The target is a cupin domain-containing protein from Halobacteria.

Target sequence: MEKVDLQEDGRGPSISPADVYNRLSKPLGTEDLAINYAELEPGGQLGMDYHRHRDQEELFVVTSGTVTFETETGEVAVGENEAIRFAPDEFQLAHNADDERATLLALGAPRGSREIQYQRNCPTCGEETLQELELNRETGVFEGICTECGEVAVEVEPS

Starting nanobody, numbered sequentially along the chain: QVQLVESGGGLVQAGGSLRLSCAASGFPVNSANTYWYRQAPGKEREWVAAIRSSRNPIEYADSVKGRFTISRDNAKNTVYLQMNSLKPEDTAVYYCYVIYSSTYWGQGTQVTVSA

Predicted complex (target, then binder):
Amino acid sequence: MEKVDLQEDGRGPSISPADVYNRLSKPLGTEDLAINYAELEPGGQLGMDYHRHRDQEELFVVTSGTVTFETETGEVAVGENEAIRFAPDEFQLAHNADDERATLLALGAPRGSREIQYQRNCPTCGEETLQELELNRETGVFEGICTECGEVAVEVEPS
Amino acid sequence: QVQLVESGGGLVQAGGSLRLSCAASGFPVNSANTYWYRQAPGKEREWVAAIRSSRNPIEYADSVKGRFTISRDNAKNTVYLQMNSLKPEDTAVYYCYVIYSSTYWGQGTQVTVSA
């Protein structure tokens, strides 16, 4: 059995723009699920943009404050002691639209996700398109590839 | 390379107006999420407004709702913050913050609201 401190363990660089994003799967030794701890100051957001995981379900448990999820059917506020689940293929973006800091656990199953799509403006097409997140094996950089025109719409860097 | 340049700050009397600009280069502003933050002396940085590329592109902090308007001009690649009915409590350095390929901060522009 493994025990972690949510606030102290799993620190490091990530592609999440959250104020705190601790990846707990490795120190816990989980094999079948991902688990992360995050903190969002007012205005903060968890993912880089509006996206879906085609190969992973996600569960979010809010431990303090309120997290607002942009969804295909509108915004959903999730407060302390509440949870929300996204099935594979469901779009979401978690952010803090309140005046207080929020904290949450983010879970995913299976543990890895390799089929991530963003819905954002493609600079080449000049409109919103679906963009596949792919690793460029020659450069080692993740790229958002526009499904309409095939161009690289964005290169994604951990921070 | 990504660059953010804020401008439009200054000194204004209470009840007055200012428009801040965040001119971006190296990426198209309509493909990014752009935020205004502010920091008053001795206080923590606080979020003010957001304009996102998603389906719900615009949000405001409660303290500025009805007084501030965020907007985007894609032709000029610039995000604006129109600040009306300014109060002394709005005195702060205002920062442009962008989420695109990574996270980016501007240098800040000073807003001072005199009583």

All structures and effects on binding described here are computed predictions, not measurements.

## Variant 1: position 59

With tyrosine in place of Glu59 in CDR2, the nanobody is predicted to bind better. The glutamate hydrogen-bonds to target His95 but sits near the like-charged Glu75. Tyrosine rests against both and hydrogen-bonds to the target's Glu70, Glu75 and His95, probably turning a repulsion into an attraction. This variant becomes the working design.

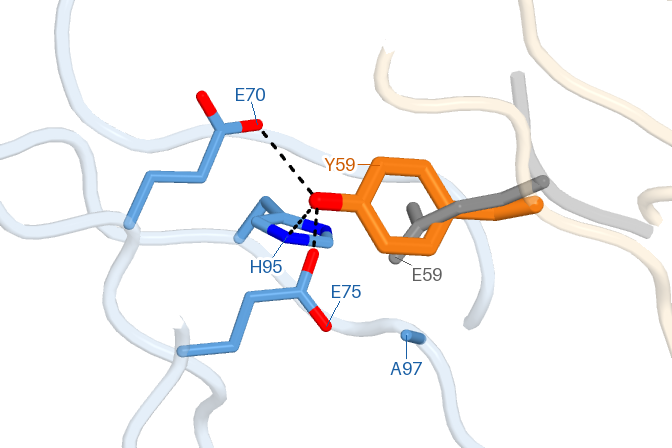
Tyrosine (orange) in place of Glu59 (gray), with target Glu70, Glu75, His95 and Ala97 in blue. Each close-up shows one of several predicted models, with close polar atoms joined by dashes; only those that persist from model to model count as bonds in the text.

## Variant 2: position 102

Glycine in place of Ser102 in CDR3 leaves predicted binding about the same. Serine only grazes the target's Met48, Glu157 and Ser159, so little seems lost when glycine makes no lasting contact. The working design keeps serine.

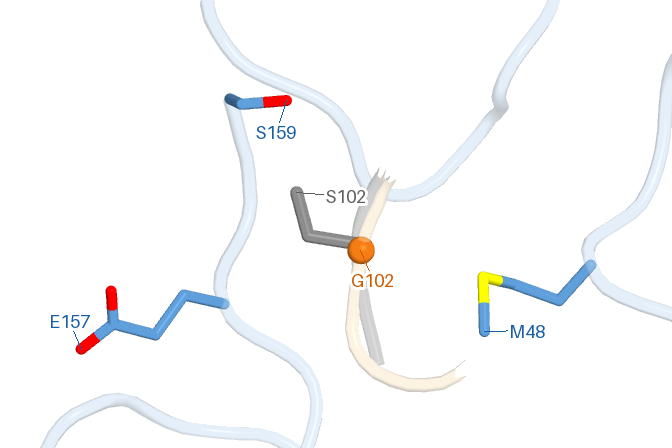
Glycine in place of Ser102, with target Met48, Glu157 and Ser159.

## Variant 3: position 53

Phenylalanine in place of Ser53 in CDR2 is predicted to impair binding. Serine lightly touches target Asp49, whereas the ring lies against target Arg120, Asn121 and Glu128. Binder Ser31 loses its hydrogen bond to the Asn121 backbone, suggesting that the added bulk disturbs neighboring contacts. Ser53 stays.

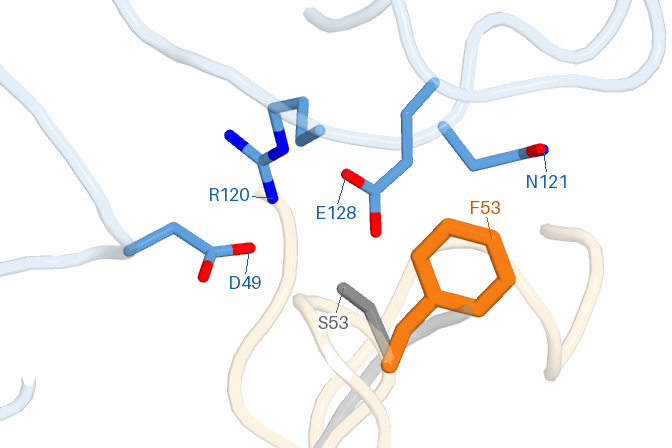
Phenylalanine in place of Ser53, with target Asp49, Arg120, Asn121 and Glu128.

## Variant 4: position 57

A variant with arginine in place of Pro57 in CDR2 is more likely to bind, by the model. Proline scarcely reaches the target's Glu70 and Glu75, while arginine forms salt bridges with both. Positive charge facing this acidic patch plausibly explains the gain, and the mutation is carried forward.

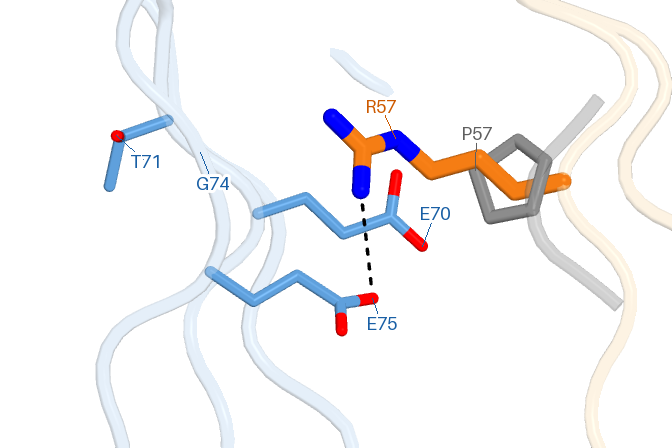
Arginine in place of Pro57, with target Glu70, Thr71, Gly74 and Glu75.

## Variant 5: position 99

Predicted binding hardly changes with leucine in place of Ile99 in CDR3. Isoleucine sits against the target's Pro17, Gln45 and Met48, and leucine retains the Pro17 and Gln45 contacts. A similar hydrophobic side chain seems to serve equally well, and Ile99 stays.

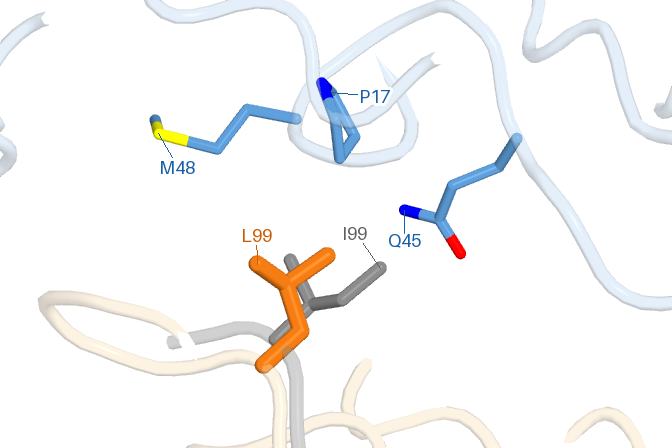
Leucine in place of Ile99, with target Pro17, Gln45 and Met48.

## Variant 6: position 31

With histidine in place of Ser31 in CDR1, the nanobody is predicted to bind worse. Serine hydrogen-bonds to the side chain and backbone of target Asn121 and, through its own backbone, to target Arg120. Histidine instead leans on the target's Asn121 and Pro123, and binder Pro28 loses touch with Pro123. The ring's packing apparently cannot replace close hydrogen bonding, so the mutation is dropped.

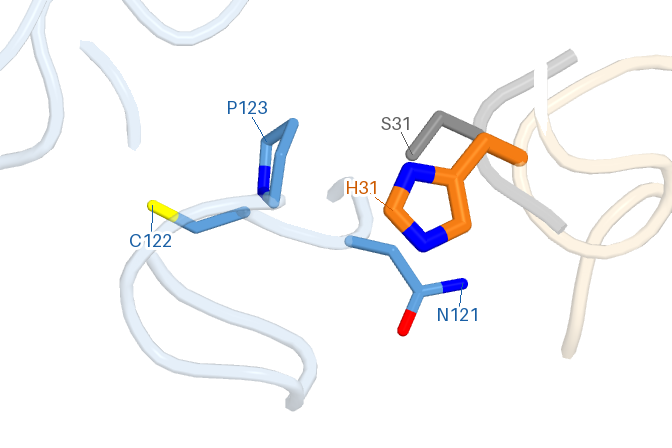
Histidine in place of Ser31, with target Asn121, Cys122 and Pro123.

## Variant 7: position 59

Glutamate in place of Tyr59, restoring the starting residue, makes the nanobody less likely to bind, by the model. Contact with target His95 survives, but tyrosine's hydrogen bonds to target Glu70 and Glu75 give way to a negative charge beside Glu75. This supports the idea that the patch repels acidic side chains. Tyr59 is retained.

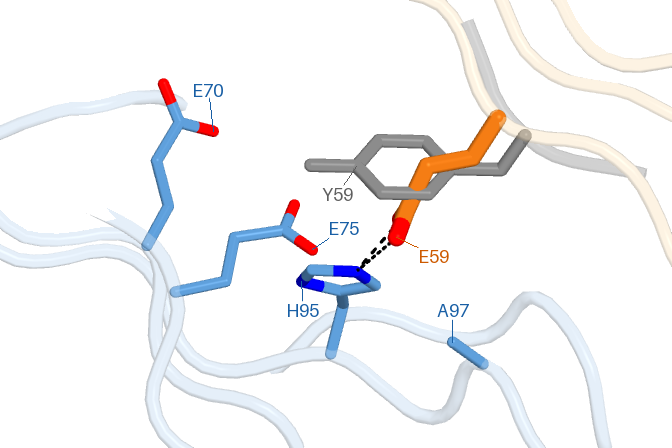
Glutamate in place of Tyr59, with target Glu70, Glu75, His95 and Ala97.

## Variant 8: position 54

Proline in place of Ser54 in CDR2 is predicted to impair binding severely. Serine makes only glancing contacts here, including with target Asp49, Tyr50 and Glu128. Proline rests on Glu128, and binder Ser53 loses a hydrogen bond to Asp49. These changes seem small for such an effect; proline's restricted backbone and missing amide hydrogen may suit the loop poorly. The mutation is discarded.

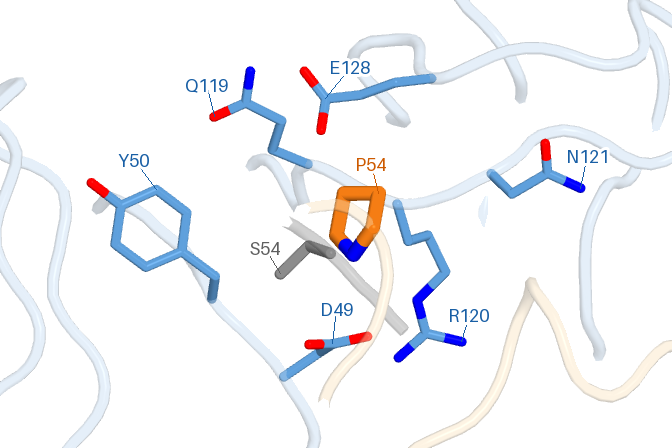
Proline in place of Ser54, with target residues including Asp49, Tyr50 and Glu128.

## Variant 9: position 35

Histidine in place of Tyr35 in CDR1 is predicted to improve binding. It preserves the hydrogen bond to target Gln45 and adds contact with target Gly43. The binder's Asn33 and Arg52 also settle against Gln45, and Asn33 hydrogen-bonds to the backbone of target Met48. The smaller ring may let the surfaces fit more closely. His35 joins the working design.

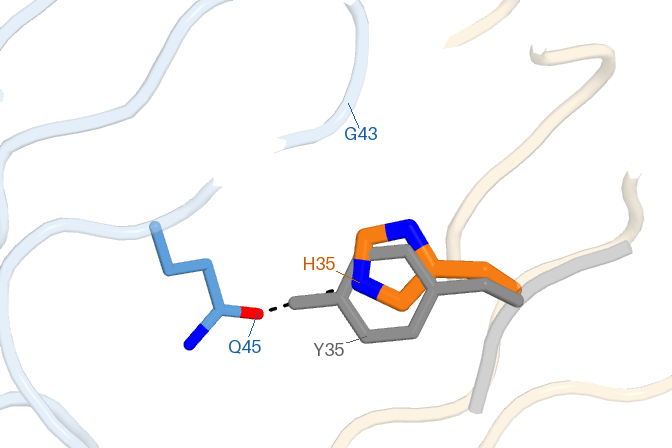
Histidine in place of Tyr35, with target Gly43 and Gln45.

## Variant 10: position 101

The variant with glutamate in place of Ser101 in CDR3 is predicted to bind worse. Serine skims target Met48 and the stretch from Val154 to Glu157, while glutamate presses against target Glu155 and Val156. Bringing an acid up to Glu155 may be the cost. The working design is unchanged.

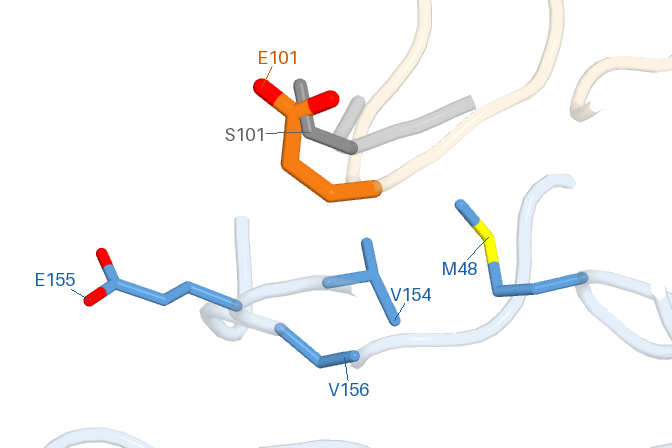
Glutamate in place of Ser101, with target Met48, Val154, Glu155 and Val156.

## Variant 11: position 99

With arginine in place of Ile99, the nanobody is far less likely to bind, by the model. Arginine keeps isoleucine's contact with target Pro17 but loses the packing against Gln45 and Met48, and CDR1 loosens its hold on target Gln45 and Asn121. Since leucine is tolerated, this spot probably favors a compact hydrophobic group over a long, charged one. Ile99 remains.

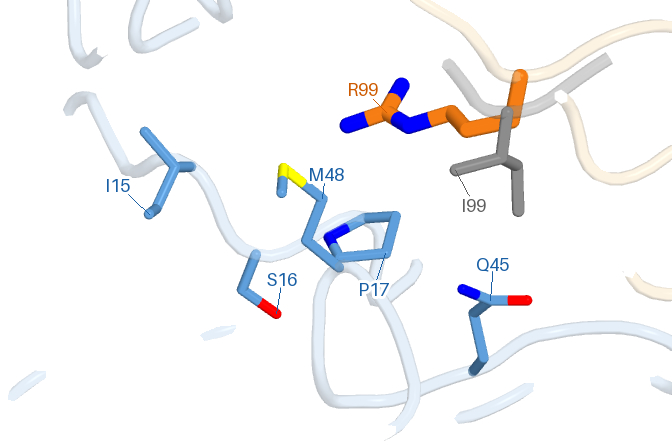
Arginine in place of Ile99, with target residues including Pro17, Gln45 and Met48.

## Variant 12: position 32

Glycine in place of Ala32 in CDR1 has little effect on predicted binding. Neither residue holds a contact with the target, so the methyl group appears dispensable for the interface. Alanine is kept.

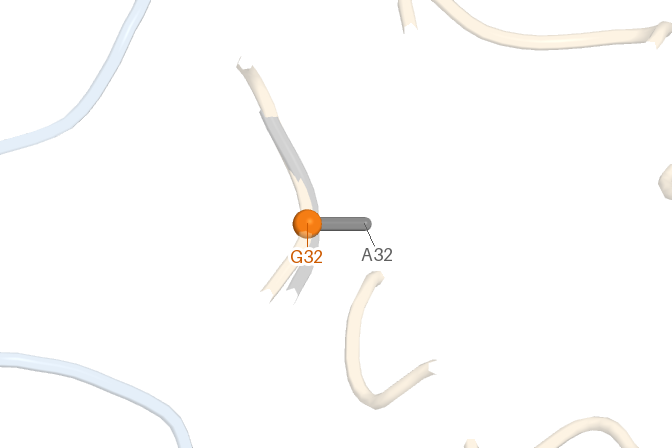
Glycine in place of Ala32, with no target residue near enough to draw.

## Variant 13: position 53

Histidine in place of Ser53 is predicted to impair binding. Like serine in the current working design, it hydrogen-bonds to target Asp49, and it adds packing against Asp49 and Arg120. However, binder Asn30 and Ser31 lose hydrogen bonds to target Asn121. As with phenylalanine, a ring here seems to gain contacts at CDR1's expense. Serine stays.

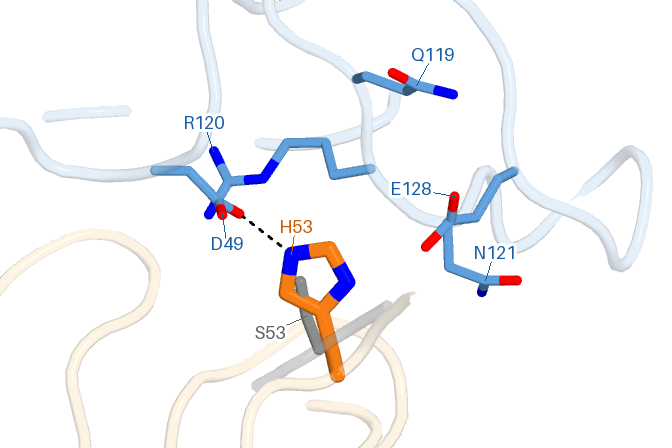
Histidine in place of Ser53, with target residues including Asp49, Arg120 and Asn121.

## Variant 14: position 34

With valine in place of Thr34 in CDR1, the nanobody is predicted to bind about as well as before. Neither of these similarly shaped residues steadily engages the target. Some contacts elsewhere lapse without evident cost, including the hydrogen bond from binder Asn33 to target Gln45. The mutation is not adopted.

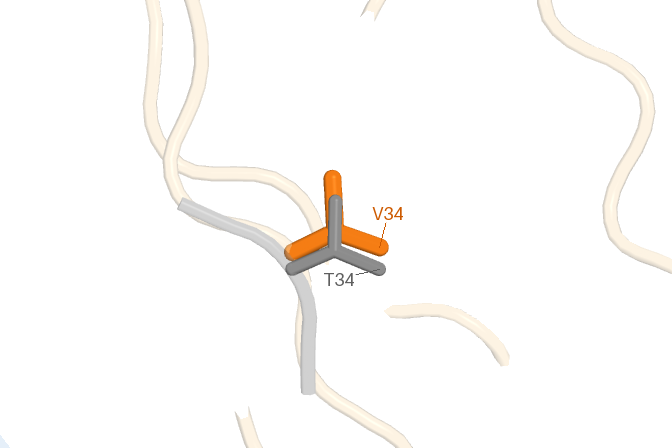
Valine in place of Thr34, with no target residue close enough to show.

## Variant 15: positions 54 and 101

Arginine in place of Ser54, together with glutamate in place of Ser101, is predicted to improve binding. Where Ser54 hydrogen-bonds to target Glu128, arginine forms a salt bridge, and it also lies against target Tyr50 and hydrogen-bonds to the target's Gln119 backbone. Glu101 replaces serine's faint contacts by resting on target Val154.

The nanobody shifts on the target. Its Arg52, Arg55 and Arg57 gain contacts with target His95, Glu72 and Glu75 respectively, while its Pro28 and Asn30 let go of target Pro123 and Asn121. The added positive charge plausibly suits this acidic surface, and Glu101 alone is unfavorable, but Arg54 is never tried alone, so the gain belongs to the pair. Both mutations are kept.

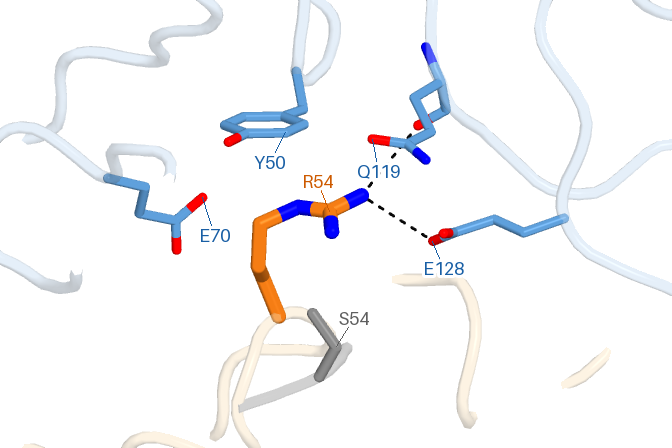
Arginine in place of Ser54, with the old binder laid onto the new pose and target Tyr50, Glu70, Gln119 and Glu128 shown.

## What the target wants

The best design overall carries His35, Arg54, Arg57, Tyr59 and Glu101. It is predicted to bind far better than the starting nanobody, with a confidently modelled interface.

Final sequence: QVQLVESGGGLVQAGGSLRLSCAASGFPVNSANTHWYRQAPGKEREWVAAIRSRRNRIYYADSVKGRFTISRDNAKNTVYLQMNSLKPEDTAVYYCYVIYESTYWGQGTQVTVSA

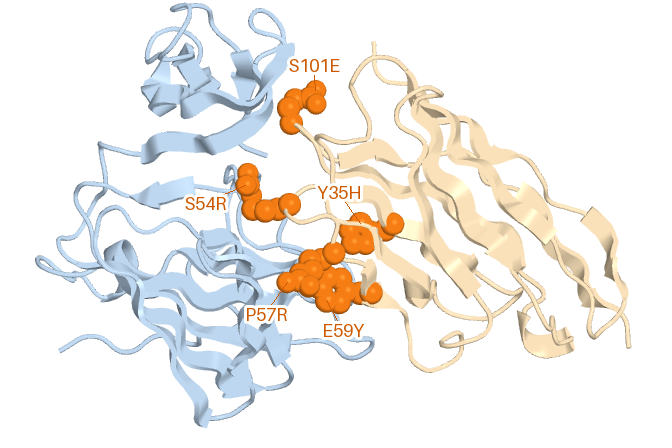
The final complex, with the target pale blue, the binder pale orange and the side chains that differ from the start as orange spheres.

The predictions favor a positively charged CDR2: Arg52, Arg54 and Arg57 pair with the target's Glu70, Glu128 and Glu75 respectively, and Arg55 bonds to the target's Glu72 backbone. Beside them, they favor a neutral aromatic at position 59, lying against target His95 and Ala97.

Around target Gly43 and Gln45, the preferred binder residues are a small polar ring at 35 and an aliphatic side chain at 99, supported by a hydrogen bond from Asn33. Framework Trp47 covers target Pro42, Gly43 and Ala97 to Asp99, and framework Tyr37 bonds to the Pro42 backbone, though no variant tests either.

The predictions argue against rings at binder positions 31 and 53, where small, polar serine fares better, and against proline at 54, glutamate at 59 and arginine at 99. Glutamate at 101 is supported only alongside Arg54.